A binder for this site has to cover exposed hydrophobic side chains while accommodating the charged ones scattered among them, and any polar group it buries needs a partner to replace water. The target is a single-stranded DNA-binding protein from Ruegeria, and the binder is a 64-residue miniprotein.

Target sequence: MAGINKVILVGNLGRDPQINEISIGKKVCNLSLATSERWKDRASGEPRSRTLWHSIAVYREDLVRVAEQLQKGAKVYVEGKIQTRSWSDKAGEKRYRTEVVLDGFACNLFKLEREQTNKQERPAESINAGSPKSNVDDWDLTDPPF

Starting binder: GEDDDDDDWYKIKYRISVETKNGTETFTAYSYARKDDEDEARKRVEESFDRLYETLKEIVEEEQ

Folding the sequences together gives this model.
């Protein structure tokens, strides 16, 4: 039976990419990607936000070259497939890791840069104080989970 | 080493302009290709292009 396994994410990296060699001449690049959602609470009308973390494993060589150019905070578009792998650790406990995997033809990774408009001026009000939704599931970029 | 491998690769830049109710927002996306594999690299990006465009449009419109 055929199925579809496609994940699309746009978000920001929580730290610099981690690159490891898995064999001679073959690399994997691991990314920690944050996506944020915003909505208004139906009952109270208060703004709400939620940040989710995603583990991205990049295997295809051309995409590893894209990933190598990234740094913490970079905005990226990801297309891949979801996989959950498991293993037993040193204590014999089952461990699981769900990742978005970028291998094969049907995946992509783009570094996104938004072009500045003709106006050179700073963004208007968004430069001043912090976010108005800092009350519930505030995002902490100083401590990514992996 | 690996610095020598950079001579076999070049960077391909894609400019995506999404049209929204408040005007056009332009993004730059990058990919890489081996010098002898550029057509396949373009096909991979083209396979994703409609999804990339619609996703960027949705993001910009939610910001507005």
């Amino acid at each position: 039976m055929a199925g579809i396994n496609k994940v699309i994410l746009v978000g920001n990296l929580g730290r610099d990419p981690q690159i490891n060699e898995i064999s001679i001449g073959k690399k994997v690049c691991n990314l920690s990607l944050a996506t944020s959602e915003r909505w208004k609470d139906r009952a109270s009308g208060e703004p709400r936000s939620r940040t989710l973390w995603h583990s991205i494993a990049v295997y295809r060589e051309d995409l590893v070259r894209v990933a190598e150019q990234l740094q913490k905070g970079a905005k990226v578009y990801v297309e891949g497939k979801i996989q959950t792998r498991s293993w037993s650790d040193k204590a014999g406990e089952k461990r699981y890791r769900t990742e978005v995997v970028l291998d094969g033809f049907a995946c992509n990774l783009f570094k996104l840069e938004r072009e500045q408009t003709n106006k050179q001026e700073r963004p208007a009000e968004s430069i001043n104080a912090g976010s108005p939704k800092s009350n519930v599931d505030d995002w902490d970029l100083t401590d990514p989970p992996f | 080493g690996e610095d020598d491998d950079d001579d076999d690769w070049y960077k391909i830049k894609y400019r995506i302009s999404v049209e929204t109710k408040n005007g056009t927002e332009t993004f730059t996306a990058y990919s890489y290709a081996r010098k002898d594999d550029e057509d396949e690299a373009r096909k991979r990006v083209e396979e994703s292009f409609d999804r990339l465009y619609e996703t960027l449009k949705e993001i910009v419109e939610e910001e507005q």

All structures and outcomes here are computed predictions, and none has been checked by experiment.

At the start, the binder's second strand pairs with the target's backbone, Thr26 with Glu115 and Thr28 with Glu113. The binder's helix lies across the target's Ile8, Val10, Tyr77 and Phe110, while its Trp9 and Tyr32 meet a target helix around Arg65. Each mutant is made from, and compared with, the best design so far, called the template.

Following E47K, the complex is predicted to show unchanged binding. The binder settles a little differently, but lysine at this helix position rests against the target's Phe105 as glutamate does. The contact probably depends on the methylene groups they share more than on charge. The template stays.

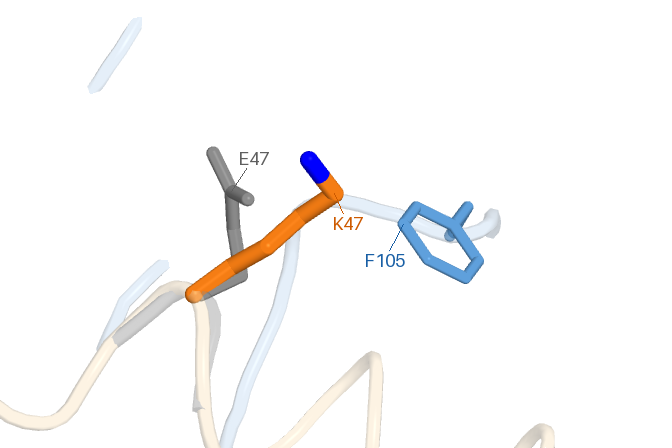
E47K beside the target's Phe105, with the old side chain gray, the new one orange and target residues blue. Dashes in these pictures mark polar contacts in a single prediction; the text goes by what most predictions agree on, which may be fewer bonds.

In silico, the F27L+A29W mutant's affinity falls far below the template's. In the template's second strand, Phe27 lies against the target's Arg114 and Ala29 against its Phe110. Tryptophan may be too large for a space that holds a methyl group, and leucine lacks an aromatic face. The mutant has no reliable bound structure, however, and the replacements cannot be judged separately.

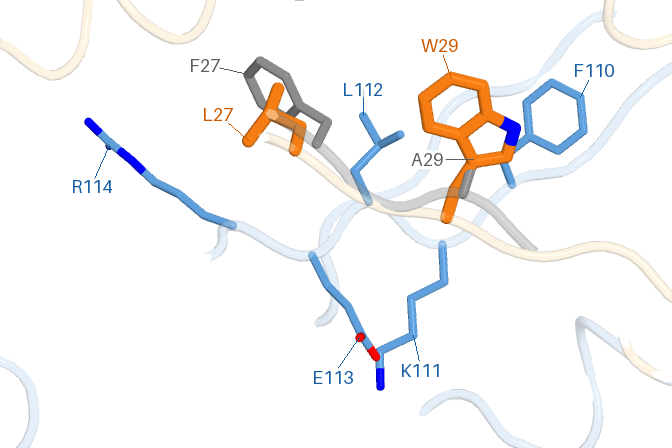
F27L+A29W with the target's strand from Phe110 to Arg114.

On this prediction, T28D+R44V would make binding weaker. Asp28 keeps the backbone hydrogen bond to the target's Glu113, but brings a negative charge to an acidic stretch. On the binder's helix, Val44 only grazes the target's Asn108, whereas arginine bonds to it through a backbone hydrogen bond and reaches Arg60 and Phe105. Either replacement could be costly, and both are discarded.

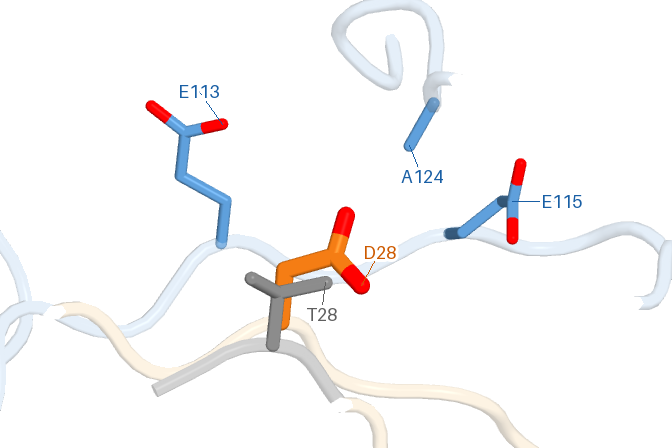
T28D near the target's Glu113, Glu115 and Ala124.

The T26L+R44W mutant brings no predicted gain or loss. Leu26 preserves the strand pairing with the target's Glu115 and also touches Thr117. Trp44 keeps arginine's contacts with the target's Arg60, Phe105 and Asn108, without placing a like charge beside Arg60. Set beside the valine mutant, this suggests that reach matters more than charge here, although neither replacement is isolated. The template is retained.

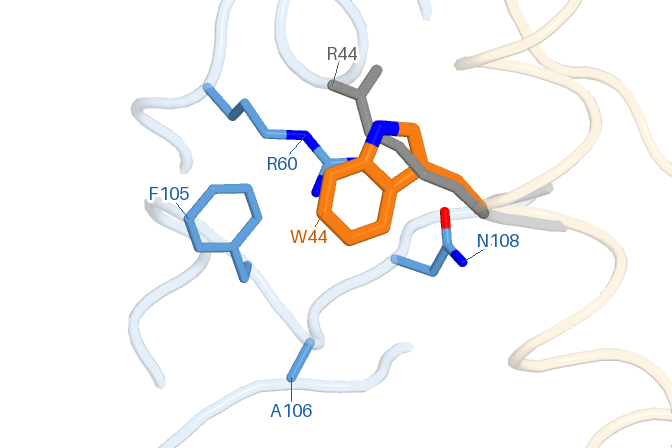
R44W among the target's Arg60, Phe105 and Asn108.

In the Y32P+E47L mutant, the modelled interaction with the target is weakened. Leu47 still meets the target's Phe105. Pro32, in the second strand, touches the target's Asp62 and Val66 but gives up tyrosine's contacts with Arg65 and Gln69, and the binder's Trp9 leaves Glu61. Proline is the likelier culprit, since it lacks an amide hydrogen and fits poorly in strands.

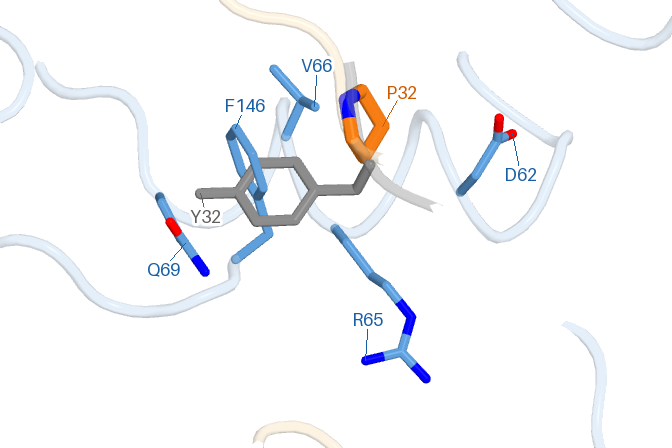
Y32P facing the target's Asp62, Arg65, Val66 and Gln69.

With E2S+D6E, computed binding is unchanged. Position 2, in the binder's acidic opening loop, has no lasting contact before or after. The longer Glu6 merely brushes the target's Arg65, with which Asp6 forms a salt bridge. That exposed bridge may be worth little, or new contacts from the binder's Tyr30 and Ser31 may compensate. Neither replacement is adopted.

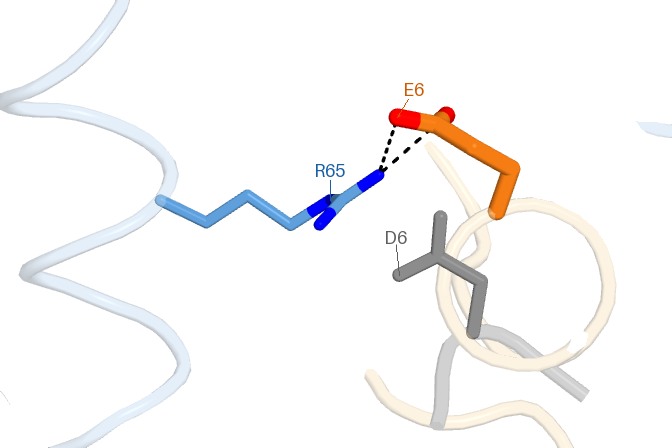
D6E next to the target's Arg65.

In silico, the E2I mutant's affinity is on par with the template's. Like glutamate, isoleucine finds no stable partner, so the added hydrophobic surface apparently goes unused. Elsewhere the binder's Tyr30 gains a backbone hydrogen bond to the target's Lys111. This bond also appears in several earlier mutants that bring no improvement, so it is a poor guide on its own.

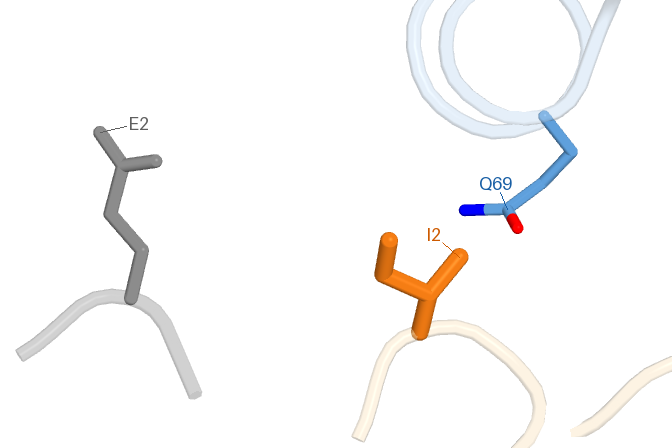
E2I with the target's Gln69.

E2D+I59P is predicted to make binding much weaker, and no dependable complex emerges. Aspartate is a mild replacement at a loop position that has so far been tolerant. Ile59, by contrast, sits in the binder's helix and covers the target's Val10. Proline there would be expected to disrupt both the helix and that hydrophobic contact, making it the more plausible cause.

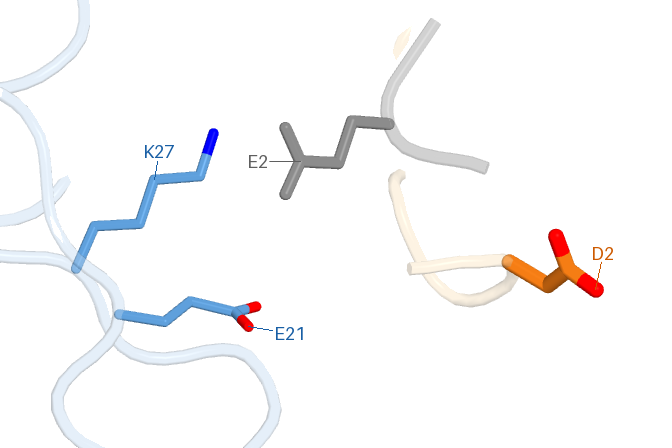
E2D overlaid on the template's complex, with the target's Glu21 and Lys27.

The T28M+S31T mutant is, by prediction, neither better nor worse. Met28 keeps the bond to the target's Glu113, which needs only main-chain atoms. Where Ser31 just skims the target's Val66, Thr31 hydrogen-bonds to the backbone of Leu109 and leans on Phe110. These additions to the second strand yield no net benefit, for reasons the contacts do not reveal, and the template stands.

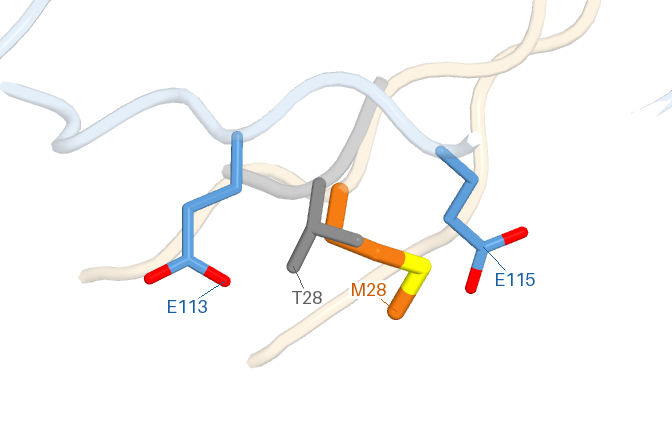
T28M alongside the target's Glu113 and Glu115.

In the W9K+F27G mutant, the predicted interaction is greatly weakened, leaving no trustworthy binding mode. In the template, Trp9 of the first strand spreads over the target's Glu61, Asp62 and Arg65, and Phe27 meets Arg114. Both rings are removed, and glycine may also loosen the second strand. Phe27 is replaced in the far weaker F27L+A29W mutant too, which is suggestive but does not apportion the damage.

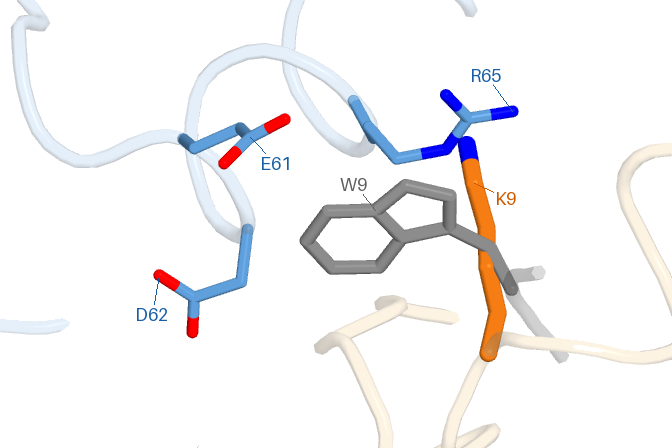
W9K overlaid on the template's complex, with the target's Glu61, Asp62 and Arg65.

Following Y32L+V45R, the complex shows improved binding in the model. Leu32 keeps tyrosine's contacts with the target's Arg65 and Val66, though not Gln69, and unlike proline it leaves an ordinary strand backbone. On the helix, Arg45 has no consistent partner, whereas valine touches the target's Phe110. The binder's Tyr14 now reaches that ring, and its Tyr30 pairs with Lys111. The gain may come from this rearrangement, and neither replacement can take sole credit. This mutant becomes the template.

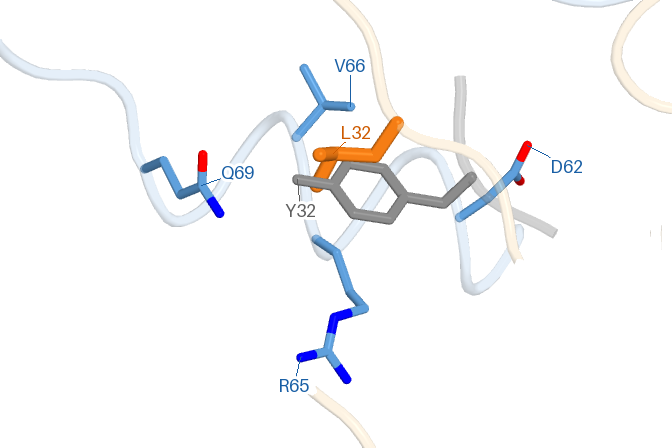
Y32L opposite the target's Asp62, Arg65, Val66 and Gln69.

In silico, the R51Y+L56I mutant's affinity declines relative to the new template. Both positions are helical. Tyr51 still touches the target's Lys6 and Ile8 and removes the like-charge approach to Lys6, but cannot form arginine's salt bridge with Glu79. Ile56 fits more closely against the target's Leu112 than leucine does. Losing the bridge may outweigh these benefits, though isoleucine's branching could also strain the helix.

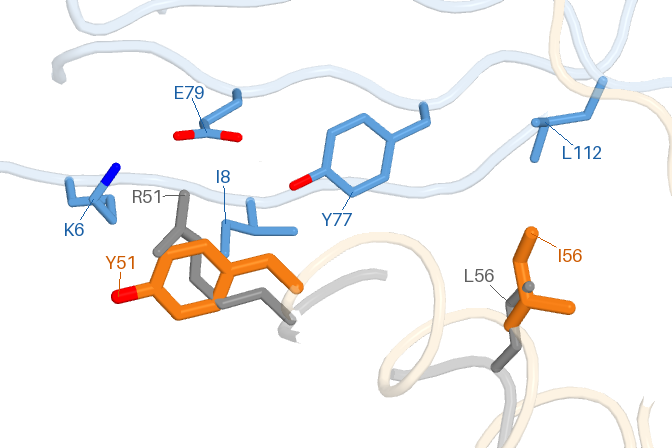
R51Y+L56I with the target's Lys6, Ile8, Tyr77, Glu79 and Leu112.

On this prediction, E2F+R15Q would make binding stronger. Phe2 gives the previously unengaged loop position a hold on the target's Val66 and Lys111, and the binder's Asp3 gains a backbone hydrogen bond with Gln69. In the first strand, Gln15 forfeits arginine's salt bridge to the target's Glu115. Anchoring by the ring is an appealing explanation, but the glutamine could contribute as well. Both replacements enter the template.

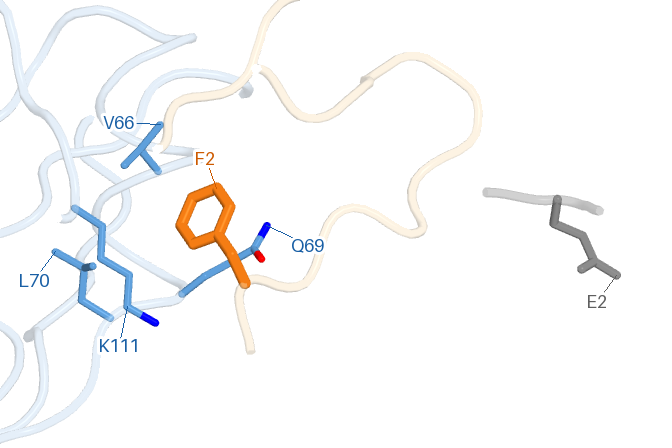
E2F near the target's Val66, Gln69, Leu70 and Lys111.

The F27N mutant is predicted to bind the target less well and is dropped. Phenylalanine lies against the target's Arg114, whereas the small, polar asparagine makes only glancing contact with it and Glu113. The binder's Arg44 also loses a salt bridge to Asp62 that is present in the current template. This single replacement supports the inference that position 27 benefits from a broad aromatic face.

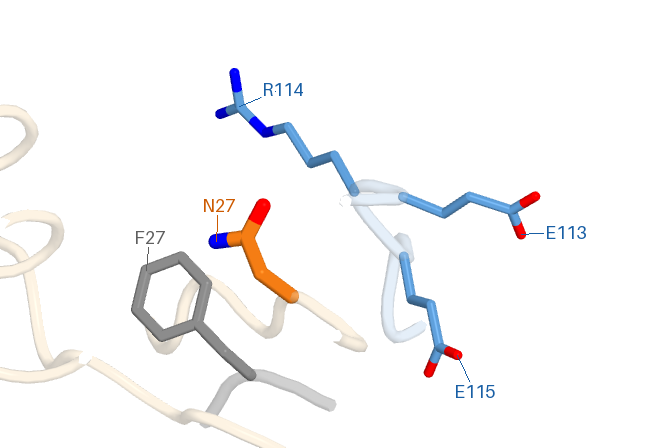
F27N against the target's Glu113, Arg114 and Glu115.

In the Q15H mutant, the computed interaction is weakened. Histidine reaches the target's Asp138, where glutamine has no regular contact, but the binder shifts. Its Asp6 loses the salt bridge to the target's Arg65, and its Arg44 loses the one to Asp62. The local gain may be paid for elsewhere in the interface, so Gln15 stays.

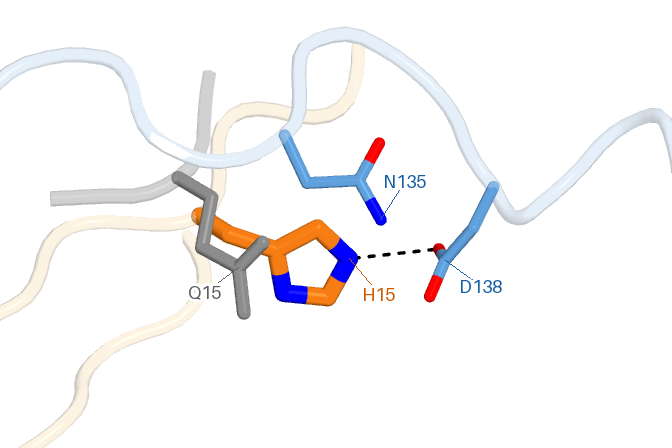
Q15H with the target's Asn135 and Asp138.

Following F2L+V60A, predicted binding is unchanged. Leu2 lets go of the target's Val66 and Lys111, and the binder's Asp3 and Asp6 lose their bonds to Gln69 and Arg65. In the helix, Ala60 skims the target's Arg114 much as valine does. That the loop can detach without a net penalty argues against crediting Phe2 alone for the earlier gain. The template keeps Phe2 and Val60.

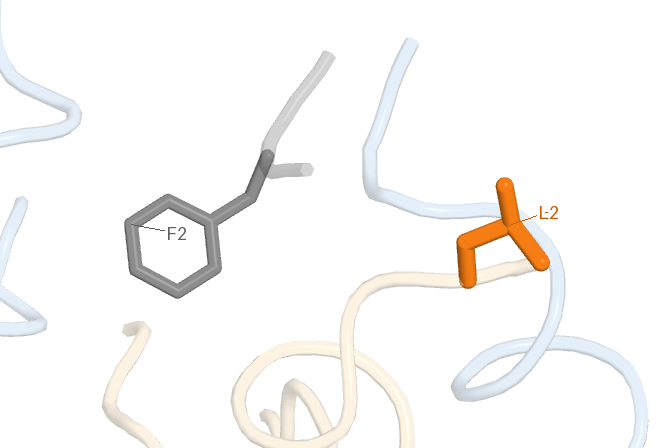
F2L, with no target residue near enough to be drawn.

In silico, the E25D mutant's affinity drops below the template's. Aspartate, in the second strand, still forms the salt bridge to the target's Arg114, but is shorter by a methylene group. The binder repositions, and the bridges from its Asp6 to Arg65 and its Arg44 to Asp62 disappear. Glutamate's length may let it reach Arg114 without displacing the rest of the interface.

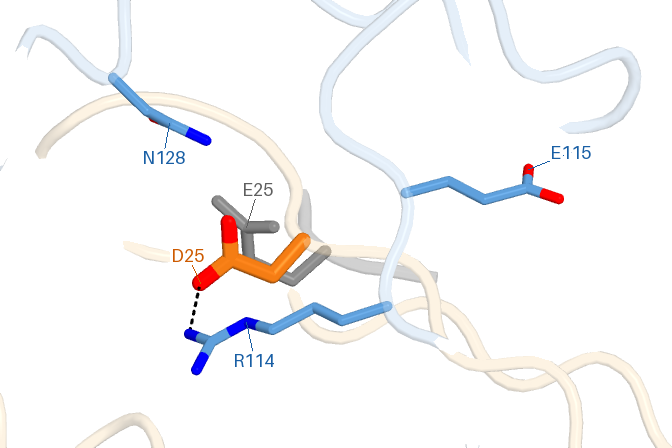
E25D near the target's Arg114, Glu115 and Asn128.

R45D is predicted to make binding stronger. In the current template, Arg45 has come to rest against the target's Phe110. Aspartate keeps that contact and adds a hydrogen bond to Asn108, while the binder's neighbouring Arg44 gains contacts with Leu63 and Asn108. A short hydrogen-bond acceptor seems to suit this spot. The gain comes even though the binder's Phe2 leaves Val66 and Lys111 and its Arg34 loses a bridge to Glu61. Asp45 joins the template.

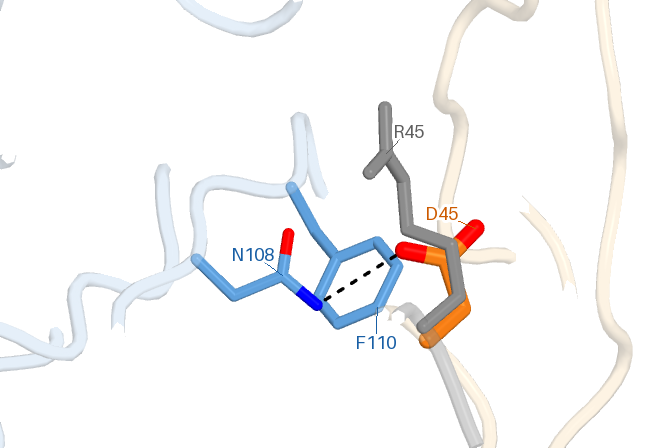
R45D beside the target's Asn108 and Phe110.

The R34N+K35M mutant offers no computed gain and no loss. These positions, at the end of the second strand and in the following loop, make no persistent target contact before or after. The binder moves somewhat, but removing these positive charges has little apparent effect, and the template is kept.

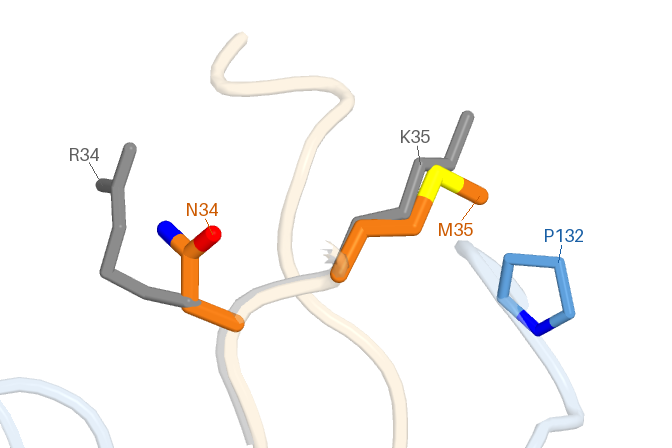
R34N+K35M with the target's Pro132.

The best design overall is therefore the template carrying E2F+R15Q+Y32L+V45D, with position 45 having passed through arginine. It is predicted to bind far better than the starting binder, with a confidently modelled interface.

Final binder: GFDDDDDDWYKIKYQISVETKNGTETFTAYSLARKDDEDEARKRDEESFDRLYETLKEIVEEEQ

In this complex the binder's Phe2 touches the target's Gln69. The target's C-terminal loop also lies along the binder, with its Ile127 pairing with the backbone of Gln15 and meeting Tyr14, Ile16 and Phe49.

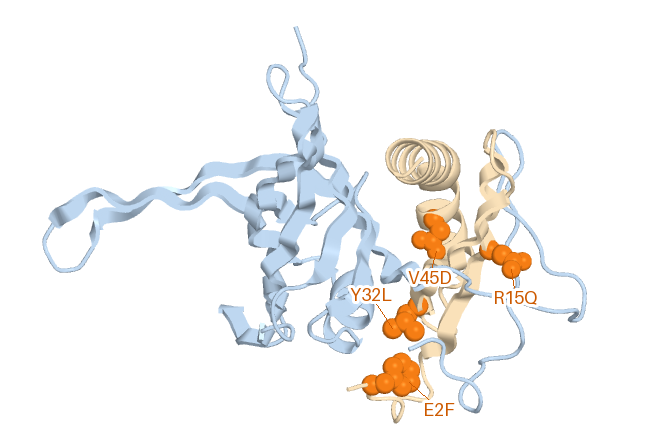
The final complex, with the target pale blue, the binder pale orange and side chains that differ from the start as orange spheres.

For this target, the predictions favor an intact binder strand whose positions 26, 28 and 30 pair with the target's Glu115, Glu113 and Lys111. Along that strand they favor glutamate at 25 and an aromatic ring at 27, both facing the target's Arg114. Less firmly, because the evidence comes from paired replacements, they favor a small residue at 29 against Phe110, leucine at 32 against Arg65 and Val66, and keeping Trp9 on the first strand.

On the binder's helix, they favor a short acceptor such as aspartate at 45 for the target's Asn108, and probably a long side chain at 44 and arginine at 51 for Glu79. The binder's Leu52 and Ile59 supply hydrophobic cover for the target's Tyr77, Phe110 and Val10. Binder positions 2, 34, 35 and 47 appear permissive, while glutamine is preferred to histidine at 15. The choices to avoid are proline in the strand or helix, loss of the ring at 27, a shorter acid at 25 and, probably, bulk at 29 or an acid at 28 beside the target's glutamates.